User: The target is the Hint domain-containing protein from Hoeflea marina.

Target sequence: MQSWIWAIPQPEGGKPCAHYSHGKVRIEAYEIKEDAPLTVTRPDDIILNIGRRSLKRLDGYRCLPNVIRTPLLDEPLSGIVSRFAGADVQYLPATVEARDGVTTRYRLARPLVHLPCLDPDRSDVSWVVPGESVAMARHIEFRPGCLGDRHFVRDSYTHFTVVSEALKDALLETRDPGLFFIEPENYYPIPF

Starting minibinder: MSEDAKLLAKEFFRLARHIKENGDKSSAVLSHLADIVDLLEKVNPENKDAIKKIYEDFIKEIS

Predicted structure:
């Protein structure tokens, strides 16, 4: 069964890409990515931004691409993820800041299941911390069948959100311009 | 600073140099830079305010 990285579409055509507002938040970005309980009670616990772009740039984006490797989805797309993986996802309220205002119509779909999807024996990577964090990737391979029966997980090594082919196909039926999925072996090399 | 923090800081500055020298604002590179910053804040919490400022200033600079 093919697994897919939930990636970021190419930045052509002025597509928005959100960054984490590190200096404004109670919840740190690493807490979203780690395998530990997380409680979020207010929309301003988690803030992302699209820089100097206006809110209008978000028109038509049900998935807001972002750099924190955690899908940021409106309610209809969250519904699709929940049909496949509702027990494996925690939805976190979030605020997205733009040049001309804010929106709270997106929520982070945080994977609750972490699996060691990357195959160290078949991948060509360097480690920042041996066996823990990837520093450089010239070639990424995932273990065959790494998801088992699951549809929505976080890879323990790369921190990518990883999805089943069935969930990817269901999401792509919406034709949302914020969606992009790539096979691990086709992922871009991280530059030297 | 711990050995892990030193390795992460070295990777951050290597990527930042690459971005500035080559104009490489690809999604993959920016996503990796963000992941390195997250890990650096986690393992080096006593300096997290400085780390946040350095990162956010850098993102603003290349925007």
């Amino acid at each position: 069964m093919q697994s897919w990285i939930w990636a970021i579409p190419q930045p052509e055509g002025g597509k928005p890409c959100a960054h984490y507002s590190h200096g404004k938040v109670r919840i740190e970005a690493y807490e979203i990515k780690e395998d530990a309980p997380l409680t979020v009670t207010r929309p301003d616990d988690i803030i992302l931004n699209i820089g100097r772009r206006s809110l209008k740039r978000l028109d038509g984006y049900r998935c807001l691409p972002n750099v924190i490797r955690t899908p940021l989805l409106d309610e209809p797309l969250s519904g699709i993820v929940s049909r496949f993986a509702g027990a494996d996802v925690q939805y976190l309220p979030a605020t997205v800041e733009a040049r001309d205002g804010v929106t709270t119509r997106y929520r982070l779909a945080r994977p609750l299941v972490h699996l060691p999807c990357l195959d160290p024996d078949r991948s060509d990577v360097s480690w920042v911390v041996p066996g823990e964090s990837v520093a450089m990737a010239r070639h990424i391979e995932f273990r065959p069948g790494c998801l088992g029966d699951r549809h929505f997980v976080r890879d323990s090594y790369t921190h990518f959100t990883v999805v089943s082919e069935a969930l990817k196909d269901a999401l792509l039926e919406t034709r949302d311009p914020g969606l992009f999925f790539i096979e691990p072996e086709n992922y871009y090399p991280i530059p030297f | 600073m711990s050995e892990d923090a030193k390795l992460l800081a070295k990777e951050f500055f290597r990527l930042a140099r690459h971005i500035k020298e080559n104009g490489d604002k690809s999604s993959a590179v920016l996503s990796h830079l963000a992941d390195i910053v997250d890990l650096l804040e986690k393992v080096n919490p006593e300096n997290k305010d400085a780390i946040k400022k350095i990162y956010e200033d850098f993102i603003k600079e290349i925007s």

Reply: All structures and binding outcomes here are computer predictions, not measurements.

User: What does L15I+H18M+S31Q+E41S do to the binder?

Reply: It brings a large predicted loss. Originally, S31 hydrogen-bonds to target R69, H18 rests on target P191, and E41 contacts target H22 and Y30. The variant has no reliable placement, so the responsible mutation is unclear.

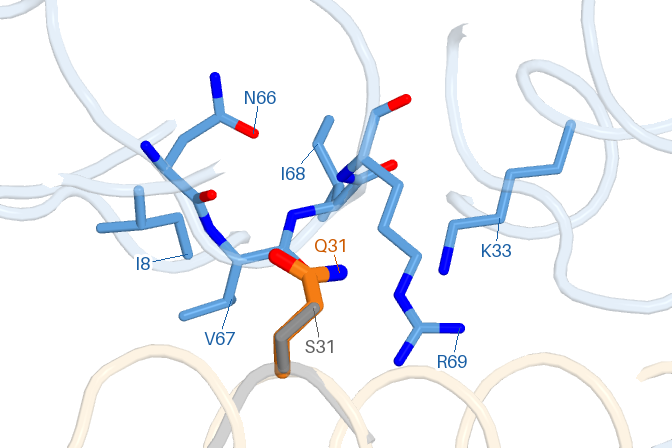
S31Q overlaid on the earlier pose near target V67 and R69, with the old side chain gray, the new one orange and target residues blue. Each close-up shows one of several predicted models, with close polar atoms joined by dashes; the discussion ignores those that don't recur across predictions.

User: What about L8Q+V29E+S31D+H32Y?

Reply: The predicted loss is large. In helix 2, D31 makes a salt bridge with target R69, but Y32 lacks the histidine's hydrogen bond to the backbone of target A135. The binder also moves, perhaps to accommodate the larger ring.

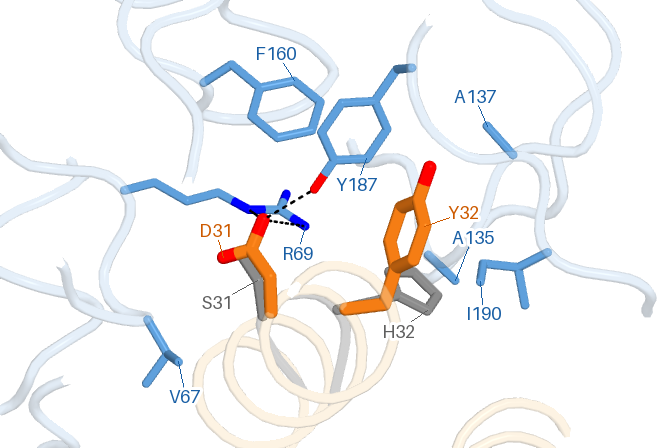
H32Y and S31D near target R69, A135, Y187 and I190.

User: And D4A+L7V+L39P+E41D?

Reply: This gives a large predicted loss, with no dependable binding position. L39 lay against target H159, and a proline there could disrupt helix 2, though the other mutations may contribute.

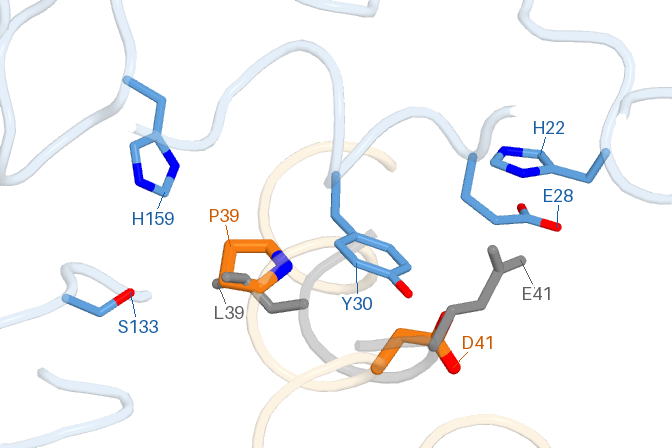
E41D and L39P near target H22, E28, Y30 and H159.

User: How does D38Q+K48Y fare?

Reply: It suffers a large predicted loss. Binder D38 paired with target K33, and binder K48 with target E28. Removing those charges plausibly unmoors the binder, which slides until Q38 meets target Y187 and Y48 meets target I190.

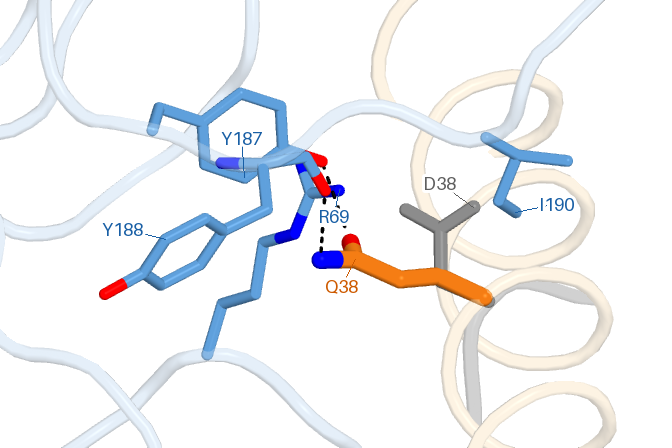
D38Q near target Y187 and I190, with the old binder overlaid on the new pose.

User: What happens with D4R+K42S?

Reply: A large loss is predicted, and the binder finds no convincing placement. D4 only grazed the target, while K42 lay along target Y30. Serine is probably too short to cover that ring, but the charge reversal at position 4 could also matter.

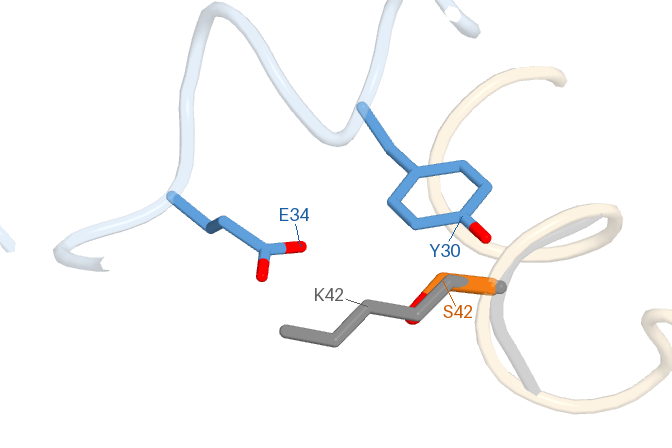
K42S overlaid on the earlier pose beside target Y30 and E34.

User: What about A34N+E41I, both in helix 2?

Reply: That is a predicted gain, making this the best design so far. With some repositioning of the binder, N34 keeps alanine's contact with target V67 and adds a hydrogen bond to target H22. I41 gives up glutamate's bond to that histidine but stays against target Y30. It also removes a negative charge beside target E28, which probably eases repulsion. Either mutation could drive the gain.

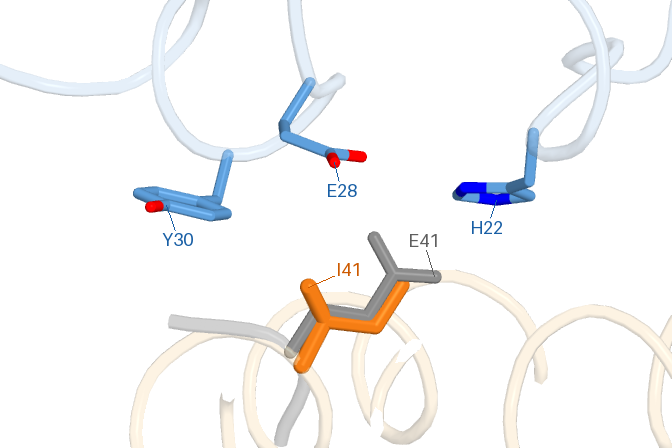
E41I beside target H22, E28 and Y30.

User: Building on that, what does L7F+R14S+H18M+D24R do?

Reply: The result is a predicted loss. F7 reaches target V128, and M18 trades target P191 for I190 and F192. However, S14 loses arginine's hold on target P191 and F192, and binder H32 leaves target I190. The new nonpolar contacts apparently fail to compensate.

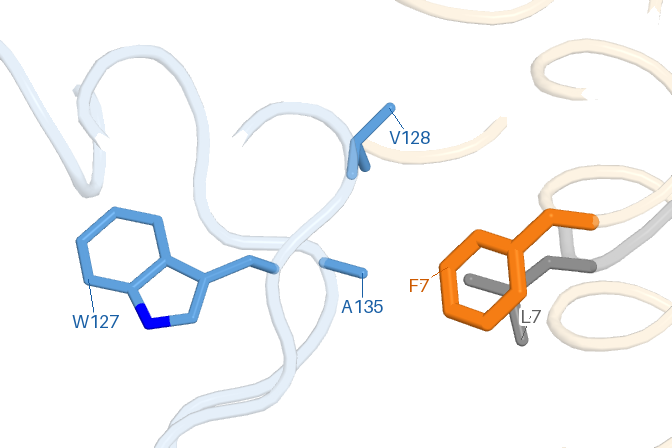
L7F near target W127, V128 and A135.

User: And S31D+V37Y?

Reply: Expect a large predicted loss, even though D31 forms a salt bridge with target R69. Y37 touches target H22 as valine did, while binder E56 loses its hydrogen bond to that residue's backbone. The tyrosine may crowd this spot, or the aspartate may sit poorly against target I8 and V67.

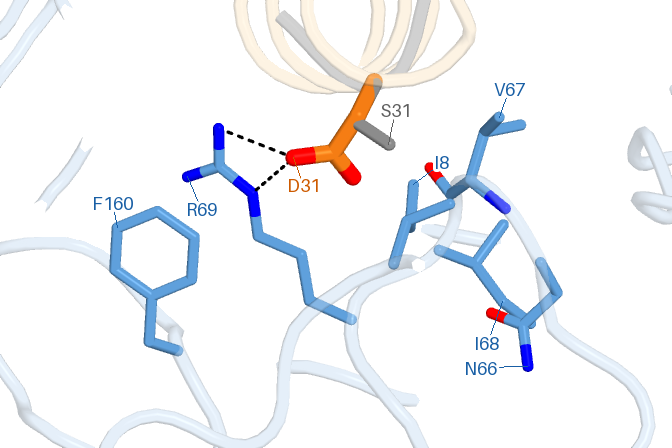
S31D among target I8, V67 and R69.

User: How about V29W+N34A+D38F+L39W?

Reply: It produces a large predicted loss and a different binding arrangement. Binder position 34 loses its hydrogen bond to target H22, and position 38 its salt bridge with target K33. F38 and W39 settle near target H159, apparently a poor substitute for those polar links.

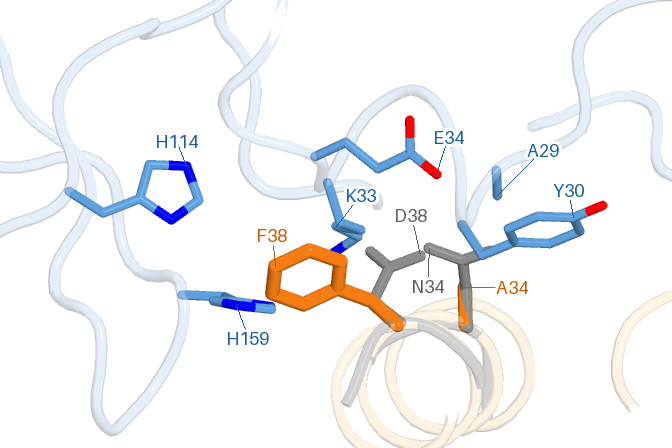
D38F and N34A near target Y30, K33 and H159, with the old binder overlaid on the new pose.

User: What of E56L+S63Y, toward the binder's C-terminus?

Reply: The predicted loss is again large. Leucine's side chain cannot replace the hydrogen bonds from E56 to the backbone of target H22 and G23. Y63 bonds to target H19 instead of R52, and binder I59 loses contact with that histidine. Helix 3 seems less well seated.

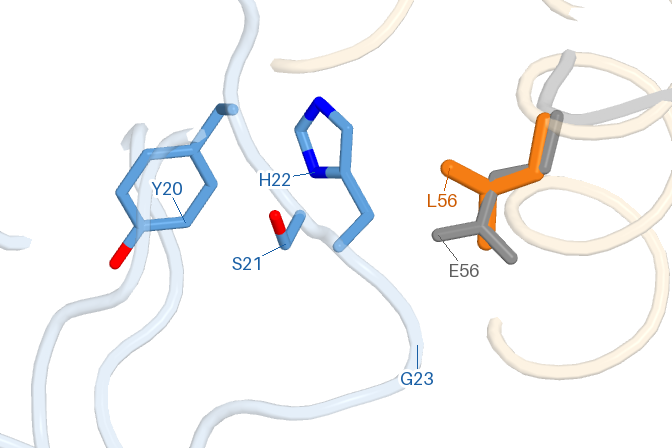
E56L beside target Y20, H22 and G23.

User: And E11G+S31D+E56A+I59F?

Reply: Here a large predicted loss comes with no trustworthy placement. E11 touched target M136, E56 bonded to the target backbone, and I59 met target H19. Glycine may also destabilize helix 1. S31D has now accompanied repeated losses, though never alone.

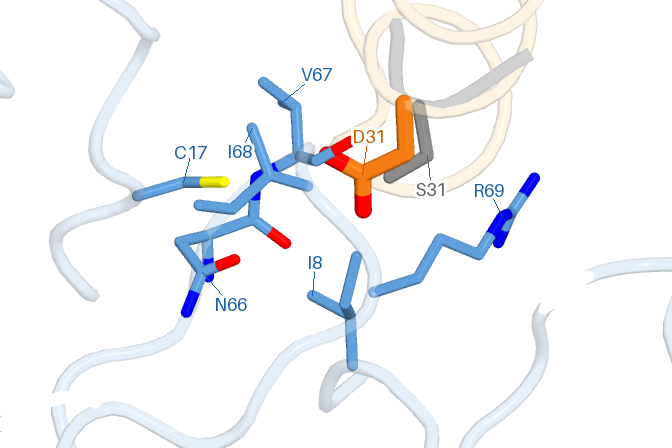
S31D overlaid on the earlier pose near target I8, V67 and R69.

User: What does D4E+D38N do?

Reply: Modest as these mutations look, the predicted loss is large. N38 still lies against target A29 and Y30 but cannot form the salt bridge with K33, while E4 loosens contact with target V128. Together with the earlier glutamine and phenylalanine variants, this suggests that position 38 needs its negative charge.

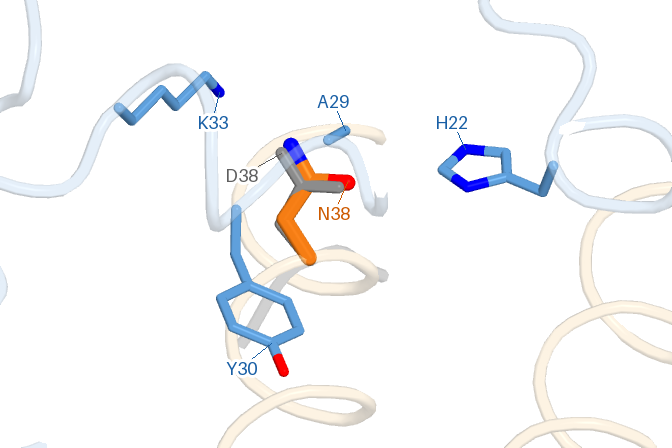
D38N beside target A29, Y30 and K33.

User: What about L8F+R14Q in helix 1?

Reply: Predicted binding is essentially unchanged. F8 covers target V128 as leucine did. Q14 loses the hydrogen bond to the backbone of target P191 and only brushes F192, but binder L15 now meets that ring, perhaps compensating.

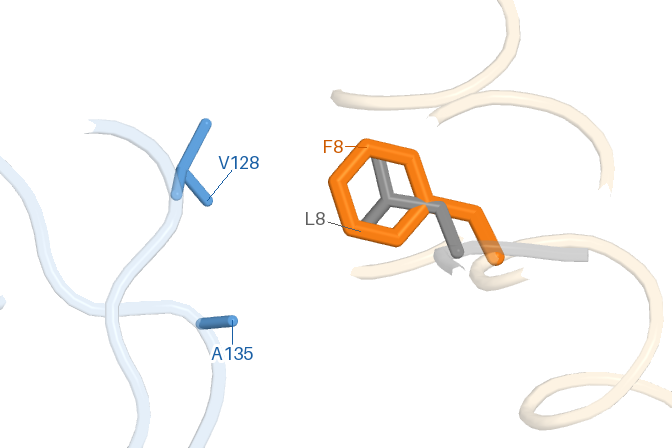
L8F near target V128 and A135.

User: And I41R+K48R?

Reply: The prediction stays about level, but the binder docks differently. R41 leaves target Y30 for the fringe of target P189 to P191, and R48 loses the salt bridge with target E28. This says little about arginine's fit at the original site, and the variant is not kept.

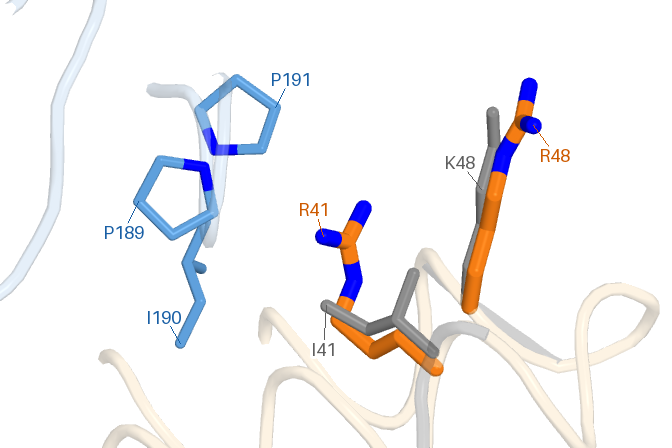
I41R and K48R with target P189, I190 and P191, the old binder overlaid on the new pose.

User: How does S27P+A28E+K52A+S63E fare?

Reply: It yields a predicted gain and becomes the best design so far. P27 adds target P11 to the existing I8 contact, near the start of helix 2, where proline is more easily tolerated. Binder E28 hydrogen-bonds to target Q10 and lies against target Y187 and Y188. At the tail, E63 bonds to the backbone of target R52 and rests against that residue.

A52 still touches target H22, though lysine's hydrogen bond there and its salt bridge with target E28 disappear. Binder E56 loses its backbone bonds too, so these are evidently not indispensable. No single mutation can be credited.

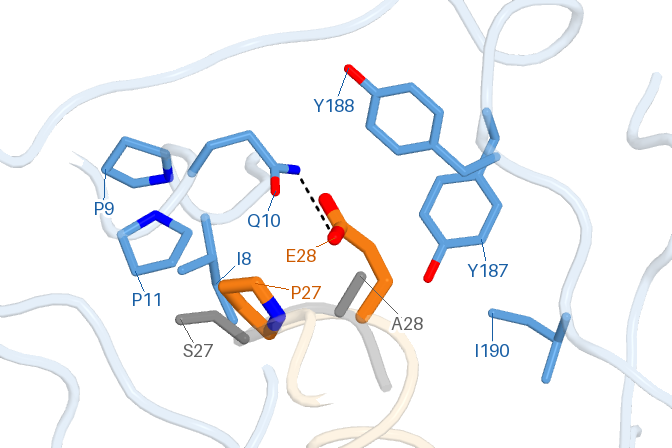
A28E and S27P near target I8, Q10, P11, Y187 and Y188.

User: From there, what does R14S+P27F do?

Reply: There is no clear predicted gain or loss. F27 spreads over more of the target, reaching K15, P16 and C17, and binder E28 switches from target Q10 to I8 and R69. S14 gives up arginine's bond to target P191. These effects may cancel, or each may be small.

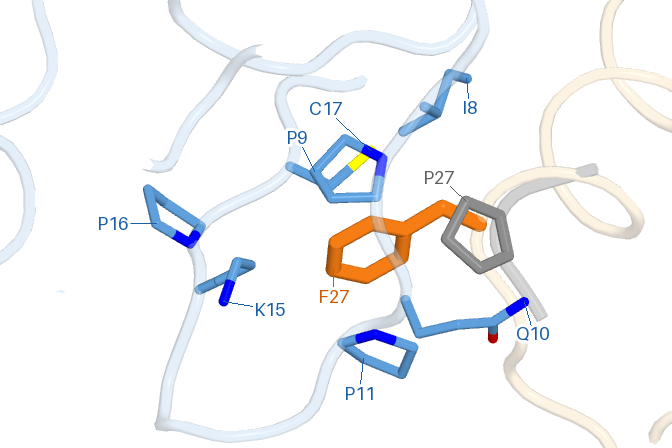
P27F beside target I8, P11, K15, P16 and C17.

User: What about L8I+H18W+K48L+E63Q?

Reply: Predicted binding holds roughly steady. I8 extends to target V129, and W18 to target F192. L48 touches target G23 and E28 without a salt bridge, and Q63 merely skims target R52. Added nonpolar contact may offset the lost polar links, but the variant is not carried forward.

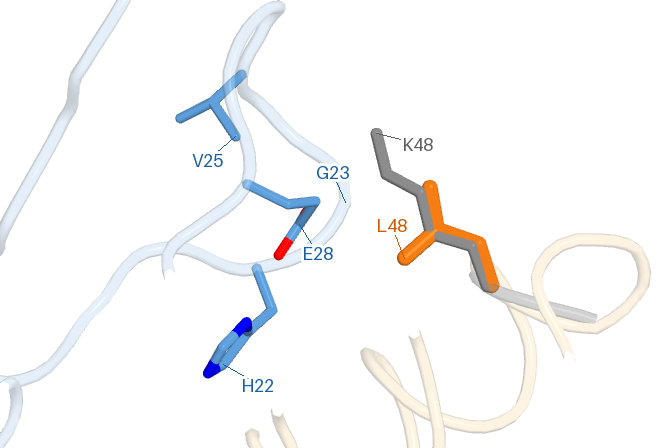
K48L near target G23, V25 and E28.

User: And H32E+N34T?

Reply: This pair gives a predicted loss. E32 forms a salt bridge with target R69 and a hydrogen bond to Y187, but loses histidine's links to the target's A135 backbone and I190. T34 keeps target V67 yet drops the hydrogen bond to H22. The original side chains seem better matched, although their contributions cannot be separated.

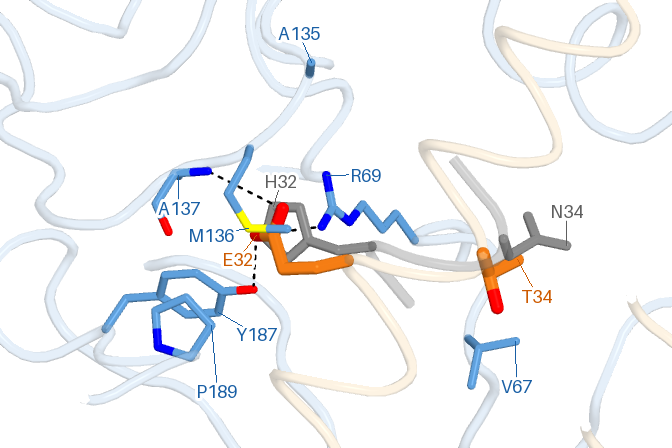
H32E and N34T near target V67, R69, A135 and Y187.

User: Which design is best overall, and what does this target want?

Reply: The best carries S27P+A28E+A34N+E41I+K52A+S63E, with a large predicted gain over the start and a confidently modelled interface.

Final sequence: MSEDAKLLAKEFFRLARHIKENGDKSPEVLSHLNDIVDLLIKVNPENKDAIAKIYEDFIKEIE

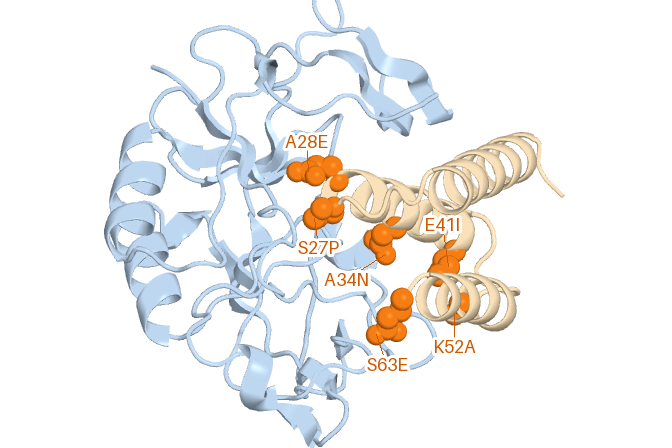
The final complex, with the target pale blue, the binder pale orange and mutated side chains as orange spheres.

The predictions favor an interface carried by binder helix 2. Its acidic D38 pairs with target K33, and D35, never mutated, pairs with both K33 and R69. Histidine at 32 reaches the target's A135 backbone, and asparagine at 34 bonds to target H22. Nonpolar I41 and long, basic K42 cover target Y30, with K42 also pairing with target E34. Proline or phenylalanine at 27 suits the target's I8 and P11, alongside glutamate at binder position 28.

Around this core, the binder's A52, Y55 and I59 meet target H22 and H19, and E63 reaches target R52. Helix 1 appears more forgiving, accepting several hydrophobic residues at position 8 against target V128.

Because mutations always come in groups, the cautions are inferences. The predictions argue against neutralizing D38, replacing H32 or N34, shortening K42, or putting aspartate at 31, proline at 39 or a nonpolar residue at 56. They favor preserving the polar links of helix 2 over simply adding bulk or another salt bridge.